# Side-chain changes in a minibinder designed against RimM

The binder covered a surface of ribosome maturation factor RimM from *Syntrophus aciditrophicus* made up of an exposed strand edge, a patch of nonpolar side chains and the loops around them. The 63-residue minibinder laid a short strand along that edge and two helices across the patch.

Target sequence: MKFFEIGEIVKSHGLKGRMKAKSYVENGEDLSSVHEAMIVKGKEEPRGYKVRKIVLHKTYFFLELETIDTVESADSLVGSTVLIPEDDRAALSGDEYYWRDLMGLQVVTEEGRFLGRIESIFPTGSNDVYVCAGGSREILLPAISDVILKIDLDKKEMVVRLLPGL

Starting binder sequence: QDPFENPFSVVRVNNESFEEFKENFLRFIREQGGLPGLSPERRRIAEGVLAVLPAREAAEAAR

A model of the two together, with the target as the first chain:
Amino acid sequence: MKFFEIGEIVKSHGLKGRMKAKSYVENGEDLSSVHEAMIVKGKEEPRGYKVRKIVLHKTYFFLELETIDTVESADSLVGSTVLIPEDDRAALSGDEYYWRDLMGLQVVTEEGRFLGRIESIFPTGSNDVYVCAGGSREILLPAISDVILKIDLDKKEMVVRLLPGL
Amino acid sequence: QDPFENPFSVVRVNNESFEEFKENFLRFIREQGGLPGLSPERRRIAEGVLAVLPAREAAEAAR
Repeated sequence: MKFFEIGEIVKSHGLKGRMKAKSYVENGEDLSSVHEAMIVKGKEEPRGYKVRKIVLHKTYFFLELETIDTVESADSLVGSTVLIPEDDRAALSGDEYYWRDLMGLQVVTEEGRFLGRIESIFPTGSNDVYVCAGGSREILLPAISDVILKIDLDKKEMVVRLLPGL
Repeated sequence: QDPFENPFSVVRVNNESFEEFKENFLRFIREQGGLPGLSPERRRIAEGVLAVLPAREAAEAAR
């Protein structure tokens, strides 16, 4: 199971073990689907907790964990990095993807010909360019529906159409 | 830490034509100050994209 860093606990908040964390995720992200968190402090053994509540406010989030219900227990976690399971990330619309999920995807044509893997993404503020490498040549794929036909994250596969000139 | 510090960075596959893509890409390059305004890695990728555009458009963007 993959885990992703979402923030760092900076202090306890209130008397019931609620914690304030500096957020690594951007404002507007939906964290309501987060049910588990891995807490890592320094070189200590990572520890898993069930999440009672997590609420994002701009550059911070407030976090309530099962079994962490006192100021003392919350204070013991200050300085810890908070990670969540991959499966608890919010669902995206059908034309949206998390950047990390696209990295390394196998790129094939409609006919099944291997072209390479997604090595990087070049942002332009409007239309990104996916850089496909590791095949016979580097291929630059505009992130538009005429070129990117299908993304299957379960199969780790991206199906593309090479337009004339690509 | 991993250079991808925000695991929730979102990208899109836009529903626009290749002609719209070309115009938006050229505008982006101009807004950066042309190719010289880009870091070496970004410049290399941009040059690769420009290589698939008509030569006239690519020359204007490279200024």

All structures and outcomes below were computed with a structural model and remain plausible but untested predictions. Each variant was made from the working design, the best-ranked sequence up to that point.

## 1. E to D at position 16

Binder E16, in the loop after the strand, hydrogen-bonded to target N127 and lay against N127 and I144. Shortening it to D improved predicted binding, and the change was kept. D16 retained only the hydrogen bond, while binder N24 gained contacts with target S126 and N127, and binder V13 with target Y130. The shorter side chain may have let its neighbors settle closer.

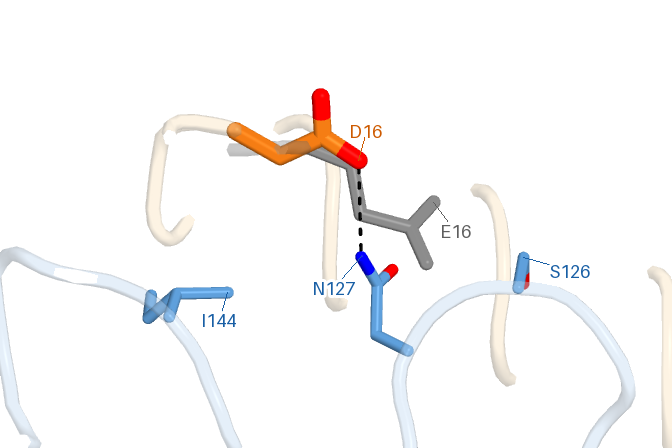
E to D at position 16 near target S126, N127 and I144, with the old side chain gray, the new one orange and target residues blue. Dashes in these pictures mark polar contacts in a single prediction; a bond that most other predictions lack is treated as absent in the text.

## 2. F to G at position 8

Binder F8, in the loop before the strand, rested on target I6, V25 and R89. With G there, predicted binding was essentially unchanged, so the working design kept F8. The G8 backbone hydrogen-bonded to target R89, and binder V11 reached target W99. Either the ring contributed little or these contacts offset its loss.

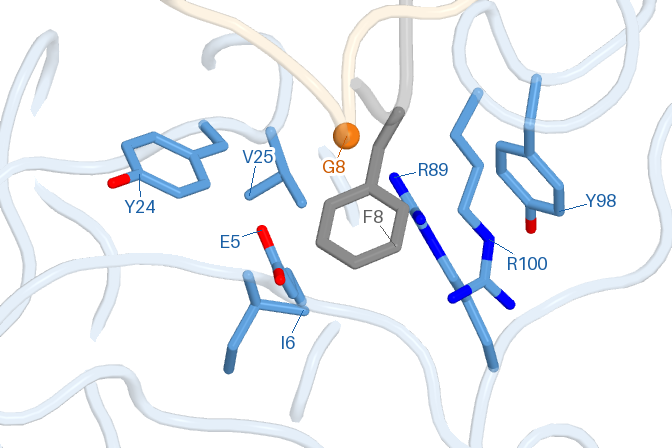
F to G at position 8, near target I6, V25 and R89.

## 3. N to L at position 6 and P to D at position 7

In the same loop, binder N6 grazed target Y24, V25 and E26, while P7 contacted target W99 and R100 and shared a backbone hydrogen bond with R100. The variant ranked worse and was dropped. L6 only brushed W99 and R100, D7 held R100 alone, and binder F4 lost W99. Removing the rigid proline may have loosened the loop, although neither change was tested separately.

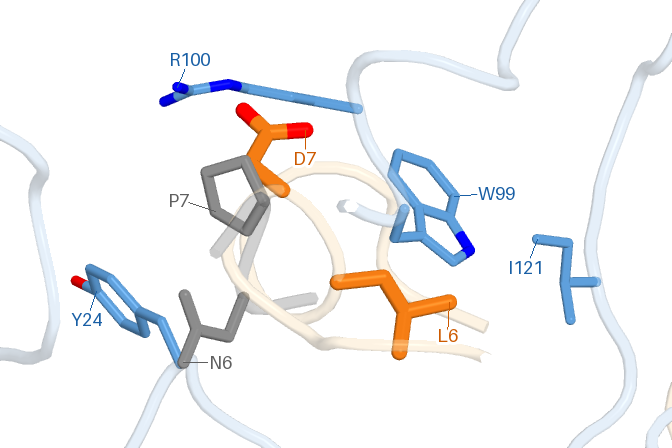
N to L at position 6 and P to D at position 7 near target W99 and R100, with the old binder overlaid on the new pose.

## 4. E to L at position 5, F to G at position 8 and P to A at position 54

Binder loop residue E5 scarcely reached target Y24, F8 lay on target I6, V25 and R89, and P54 in the second helix had no stable target contact. Together the changes improved predicted binding, and all were carried forward.

L5 settled against target W99, I121 and P123, G8 made only glancing contacts, and A54 made no lasting ones. Binder R56 gained target P164, while binder F4, F21 and V49 each lost some packing. The new nonpolar contact or a more regular helix without proline could have helped, but neither was isolated.

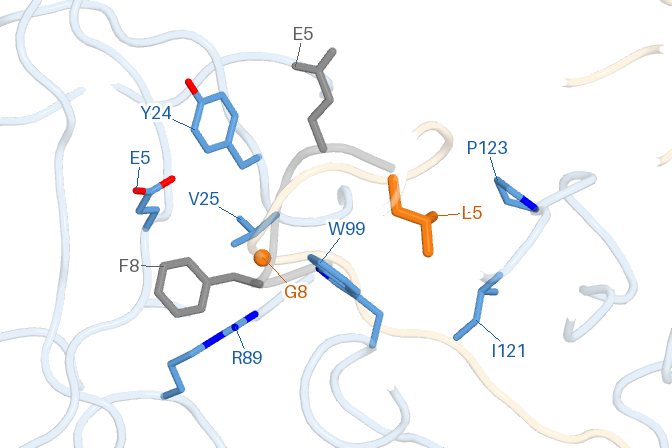
E to L at position 5 and F to G at position 8 near target R89, W99, I121 and P123, with the old binder overlaid on the new pose.

## 5. V to I at position 52

Binder V52, in the second helix, touched target L166. The I variant ranked about level with the working design and was not adopted. I52 met the same residue, so its extra carbon apparently added nothing useful.

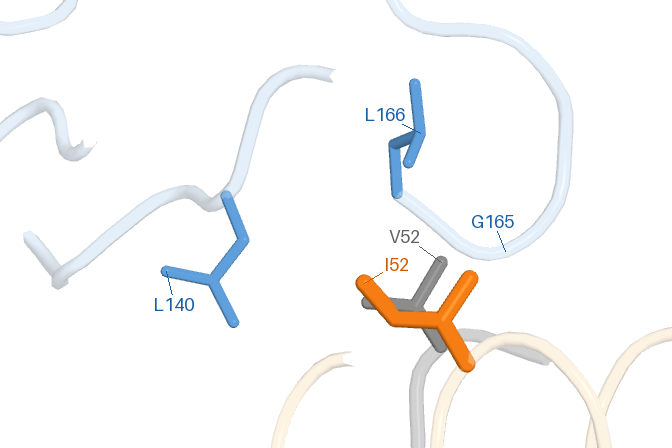
V to I at position 52, beside target L140, G165 and L166.

## 6. R to Q at position 12 and F to V at position 25

Binder strand residue R12 formed a salt bridge with target E96, and F25 in the first helix covered target F122 and T124. Predicted binding was reduced, and both changes were discarded. Q12 still touched E96 but lacked the charge to pair with it, and V25 made no consistent target contact. Either loss could explain the result.

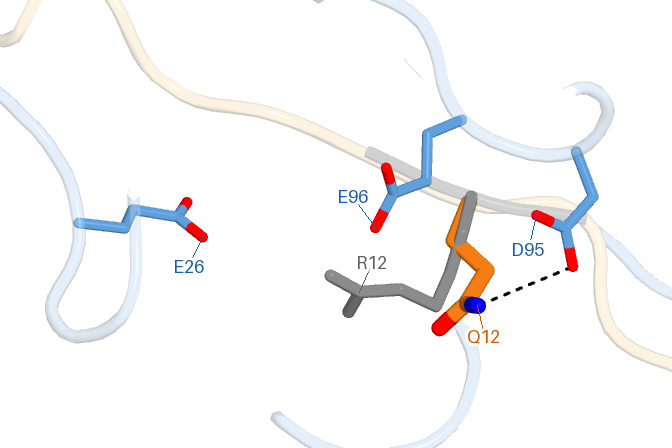
R to Q at position 12, with target E26, D95 and E96.

## 7. V to H at position 10, F to N at position 28 and I to V at position 45

Binder strand residue V10 sat against target L92, E96 and Y98. From the helices, F28 contacted target F122 and T124, and I45 contacted target F122 and V131. This variant ranked far worse and was set aside.

H10 exchanged L92 for target E26, N28 hydrogen-bonded to the T124 backbone but left F122, and V45 kept both partners. Binder V11 and V13 also lost packing against target Y97 and Y130, respectively. Thinner nonpolar coverage probably outweighed the new hydrogen bonds, though no single change could be blamed.

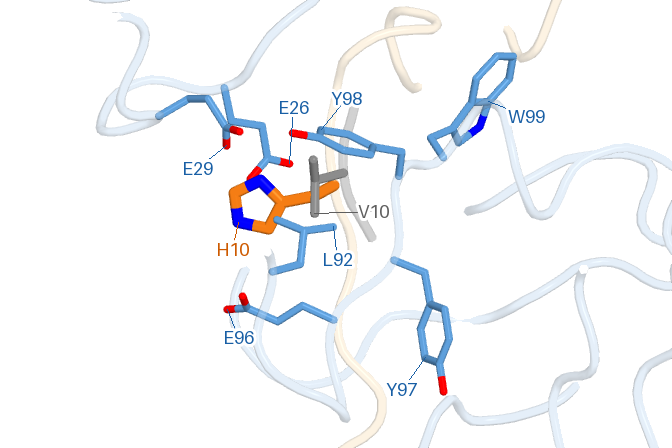
V to H at position 10, near target E26, L92, E96 and Y98.

## 8. N to F at position 14 and R to T at position 42

Binder loop residue N14 hydrogen-bonded to target N127 and, backbone to backbone, to A143 and S145. R42 in the second helix leaned on target F122. The pair of changes reduced predicted binding and was not kept. F14 preserved the backbone bonds and touched target S126 but lost the N127 bond, while T42 still met F122. The missing polar link was a plausible, unproven cause.

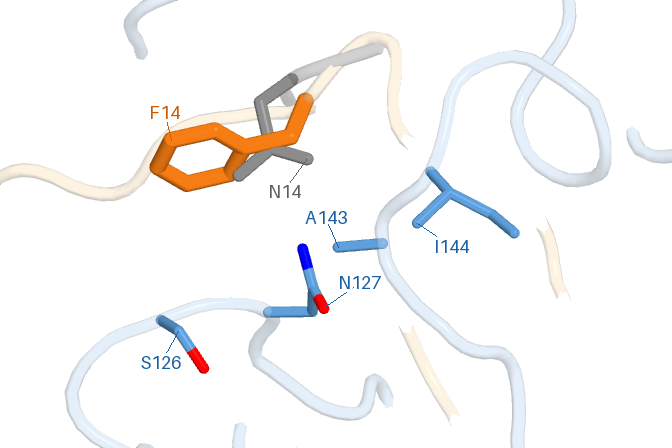
N to F at position 14, among target S126, N127, A143 and I144.

## 9. F to Y at position 28

In the first helix, binder F28 lay across target F122 and T124. Adding a hydroxyl left predicted binding effectively unchanged, and F28 stayed. Y28 kept both contacts, and binder D2 gained a hydrogen bond to target W99. Either aromatic ring seemed to suit this site.

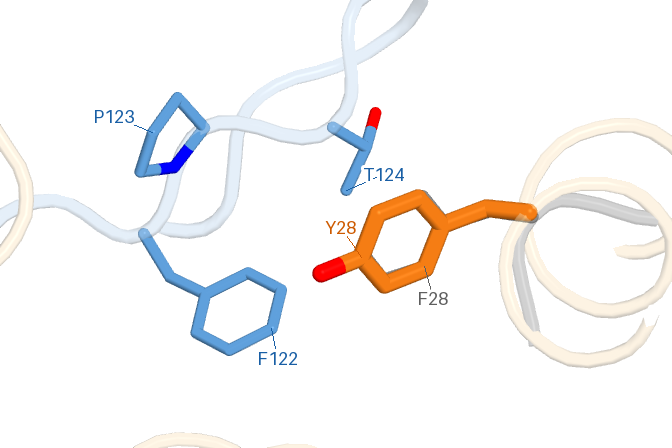
F to Y at position 28, against target F122, P123 and T124.

## 10. V to T at position 10

Binder V10 contacted target L92, E96 and Y98 from the strand. The T variant ranked about the same, leaving the working design as it was. T10 lay against target Y97 and Y98. Threonine shares valine's size and strand-favoring branched shape, which probably made its polarity tolerable.

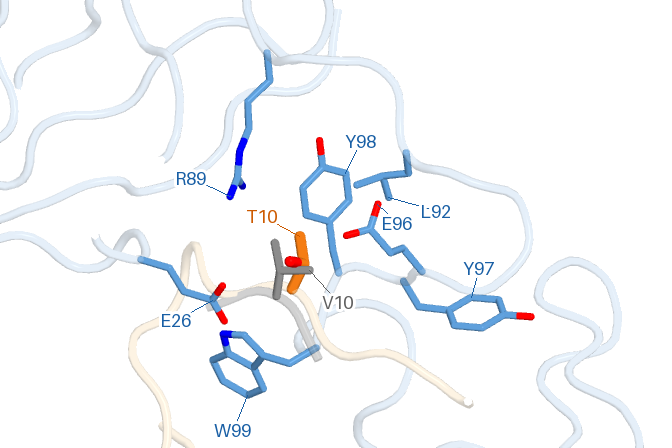
V to T at position 10, near target L92, E96, Y97 and Y98.

## 11. F to R at position 18

Binder F18, early in the first helix, rested on target I144. Predicted binding was reduced with R, and F18 was retained. R18 left I144, touched target L163 and formed a salt bridge with target D146, but also approached the positively charged target R161. Repulsion and the lost nonpolar contact likely cost more than the salt bridge returned.

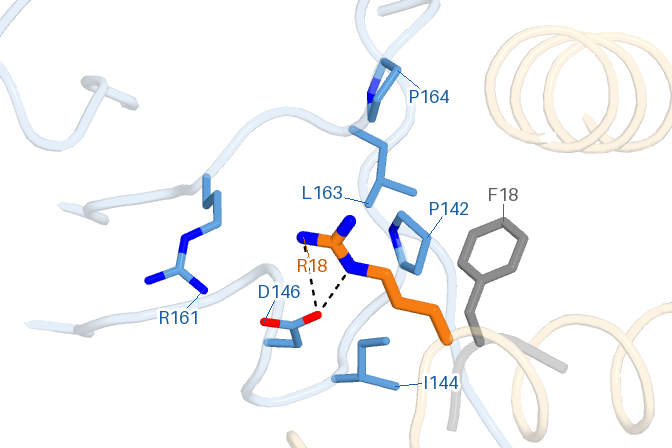
F to R at position 18, with target I144, D146, R161 and L163.

## 12. L to K at position 5, S to D at position 17 and I to L at position 45

Binder L5 contacted target W99, I121 and P123, loop residue S17 skimmed target I144, and I45 sat on target F122 and V131. The ranking hardly moved, and none of the changes was adopted. K5 had no stable partner, D17 stayed peripheral, and L45 kept the same neighbors. New packing of binder F21 on target I144 and binder A46 on F122 may have compensated, or the L5 contacts may have mattered little.

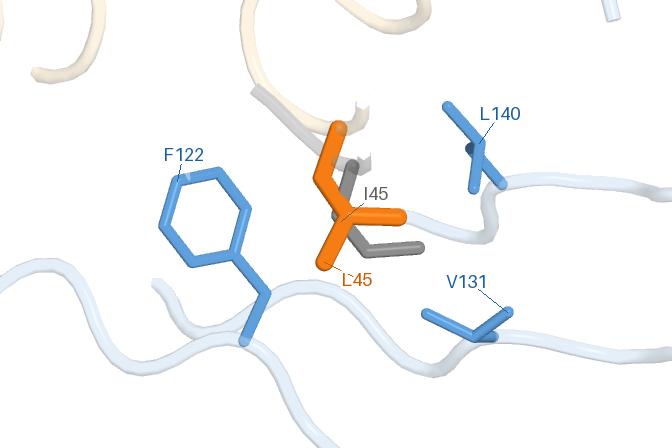
I to L at position 45, beside target F122, V131 and L140.

## 13. E to I at position 20

Binder E20, in the first helix, made only slight contact with target N127. Predicted binding was about the same with I, so E20 remained. I20 was equally marginal, suggesting that this position lay too far out for its chemistry to matter much.

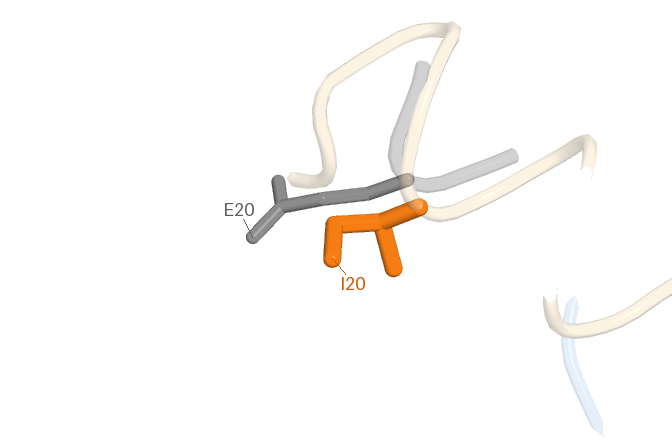
E to I at position 20, with no target residue near enough to be drawn.

## 14. F to K at position 18 and V to I at position 52

On the binder's helices, F18 touched target I144 and V52 touched target L166. The variant ranked worse and was rejected. K18 met target L163 instead of I144, I52 added target L140, and binder R56 lost its hydrogen bond to target P164. Because I52 alone had been neutral, the likely cause was again the replacement of the F18 ring with a charged chain.

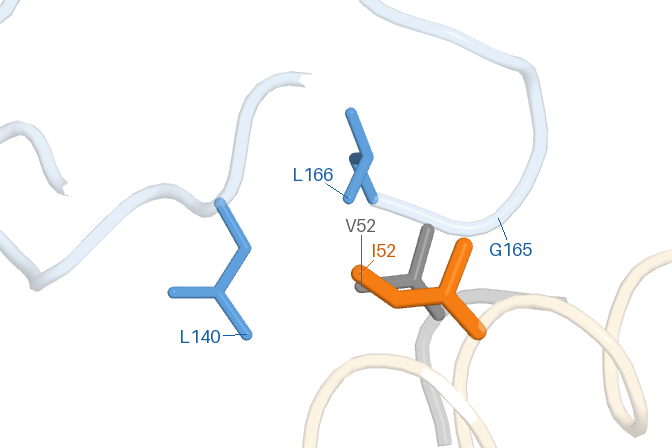
V to I at position 52, near target L140, G165 and L166.

## 15. V to K at position 13

Binder strand residue V13 paired its backbone with target D95 and nestled among target Y130, A143, I144, S145 and I148. The change reduced predicted binding and was not carried forward. K13 kept the backbone bond and added a salt bridge to D95, but lost Y130, I144 and S145. This largely nonpolar pocket appeared to prefer a compact hydrophobic side chain.

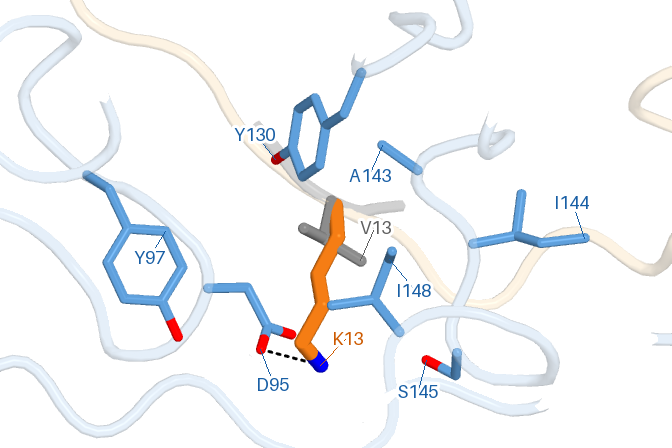
V to K at position 13, among target D95, Y130, I144 and I148.

## 16. D to F at position 2, V to R at position 10 and D to R at position 16

Near the binder's N terminus, D2 lay against target W99. V10 contacted target L92, E96 and Y98, and D16 hydrogen-bonded to target N127. Predicted binding was greatly reduced, and the working design stood.

F2 left W99, and R16 lost the N127 bond. R10 formed salt bridges with target D30 and E96, while binder V13 lost target Y130. The new charge pairs apparently could not offset these losses, whose separate effects were unresolved.

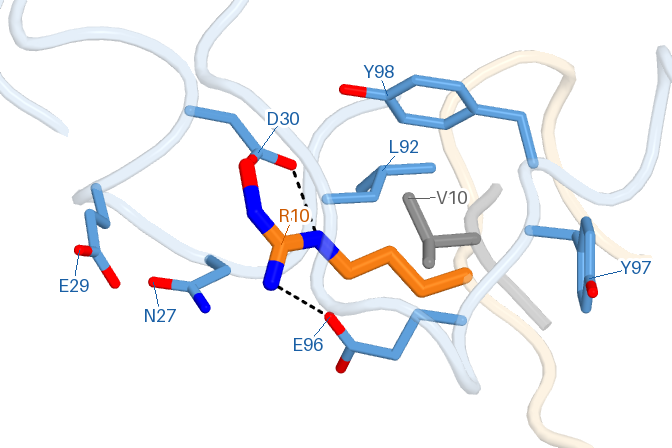
V to R at position 10, with target D30, L92, E96 and Y98.

## 17. R to H at position 56 and E to D at position 57

In the second helix, binder R56 touched target P164 and hydrogen-bonded to its backbone, whereas E57 had no persistent target contact. The variant ranked better and became the working design. H56 stayed against P164 without the hydrogen bond, and D57 remained free. Binder F4 gained target I121 and binder V49 regained target L140, while binder F25 lost target F122. These small shifts did not clearly explain the gain.

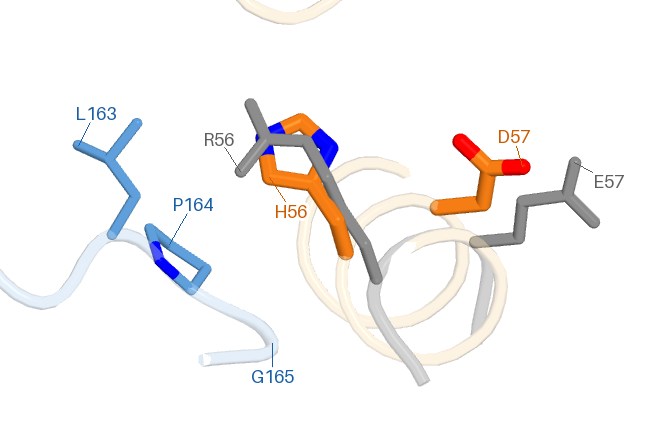
R to H at position 56 and E to D at position 57, near target L163, P164 and G165.

## 18. V to L at position 10, N to L at position 14 and F to D at position 25

Binder V10 met target L92, E96 and Y98, N14 hydrogen-bonded to target N127, A143 and S145, and F25 rested on target T124. The combination ranked far worse and was discarded. L10 lost E96, L14 touched N127 but kept only its backbone bonds, and D25 hardly reached T124. The result echoed the earlier variants at positions 14 and 25, although those too carried other changes.

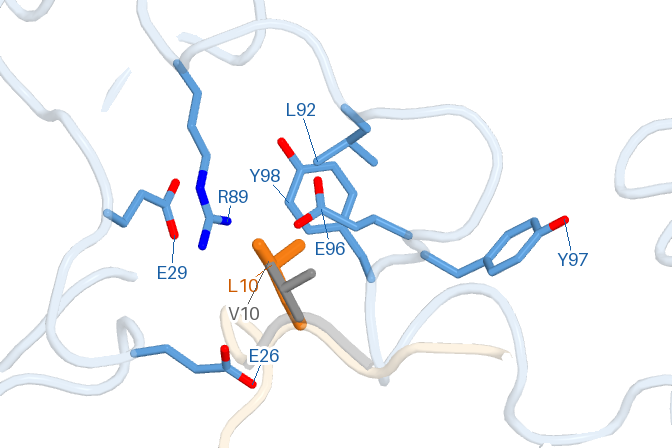
V to L at position 10, beside target L92, E96 and Y98.

## 19. D to Y at position 2, S to W at position 17 and I to Y at position 45

Binder D2 touched and hydrogen-bonded to target W99, S17 grazed target I144, and I45 fitted against target F122, V131 and L140. The aromatic replacements reduced predicted binding and were not kept. Y2 stayed on W99 without the hydrogen bond, W17 reached target D146, and Y45 lost L140. The missing bond or a poorer fit at position 45 may have contributed.

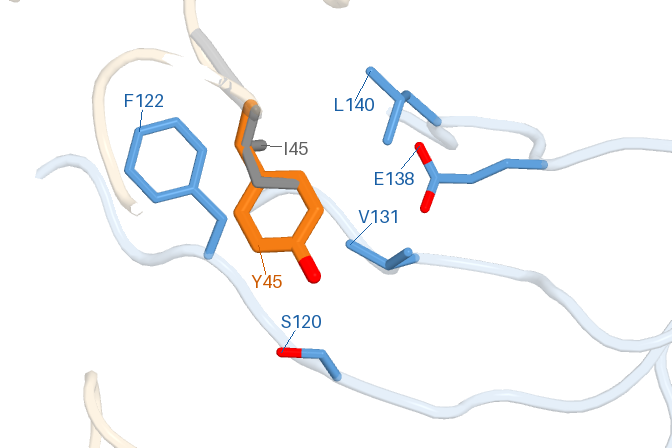
I to Y at position 45, near target F122, V131 and L140.

## The resulting design and what the predictions favored

Variant 17 was the best overall and ranked far better than the start, with a confidently predicted interface. It combined the changes from variants 1, 4 and 17, giving binder L5, G8, D16, A54, H56 and D57.

Final binder sequence: QDPFLNPGSVVRVNNDSFEEFKENFLRFIREQGGLPGLSPERRRIAEGVLAVLAAHDAAEAAR

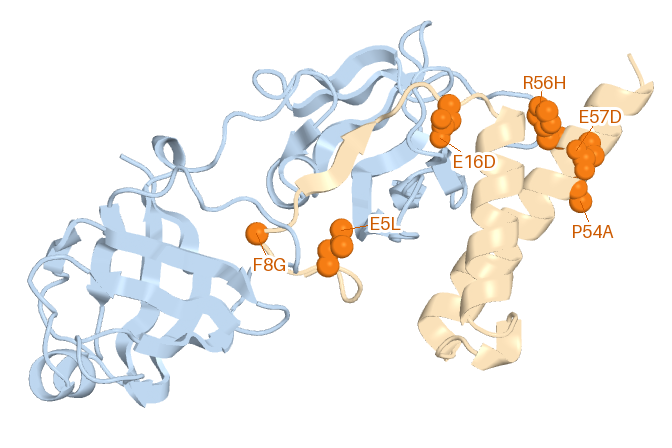
The final complex, with the target pale blue, the binder pale orange and side chains that differ from the start as orange spheres.

The predictions favored a binder whose backbone at positions 9, 11 and 13 paired with target W99, Y97 and D95. Along that strand, they preferred a small branched residue, V or T, at position 10 and a compact nonpolar one at position 13. Short polar side chains at binder positions 14 and 16 suited target N127, and binder R12 complemented target E96, although of these only position 16 was tested alone.

On the helices, the favored pattern placed aromatic rings at position 18 against target I144 and at positions 25 and 28 around target F122 and T124. Aliphatic residues at binder positions 45, 49 and 52 covered target V129, V131, L140 and L166. Positions 8 and 20 tolerated very different side chains.

The predictions argued against positive charges at binder positions 13 and 18. Less directly, from combined changes, they also disfavored larger residues at position 10, nonpolar ones at position 14 and loss of the rings at positions 25 and 28. No variant that added a salt bridge while giving up nonpolar packing improved predicted binding.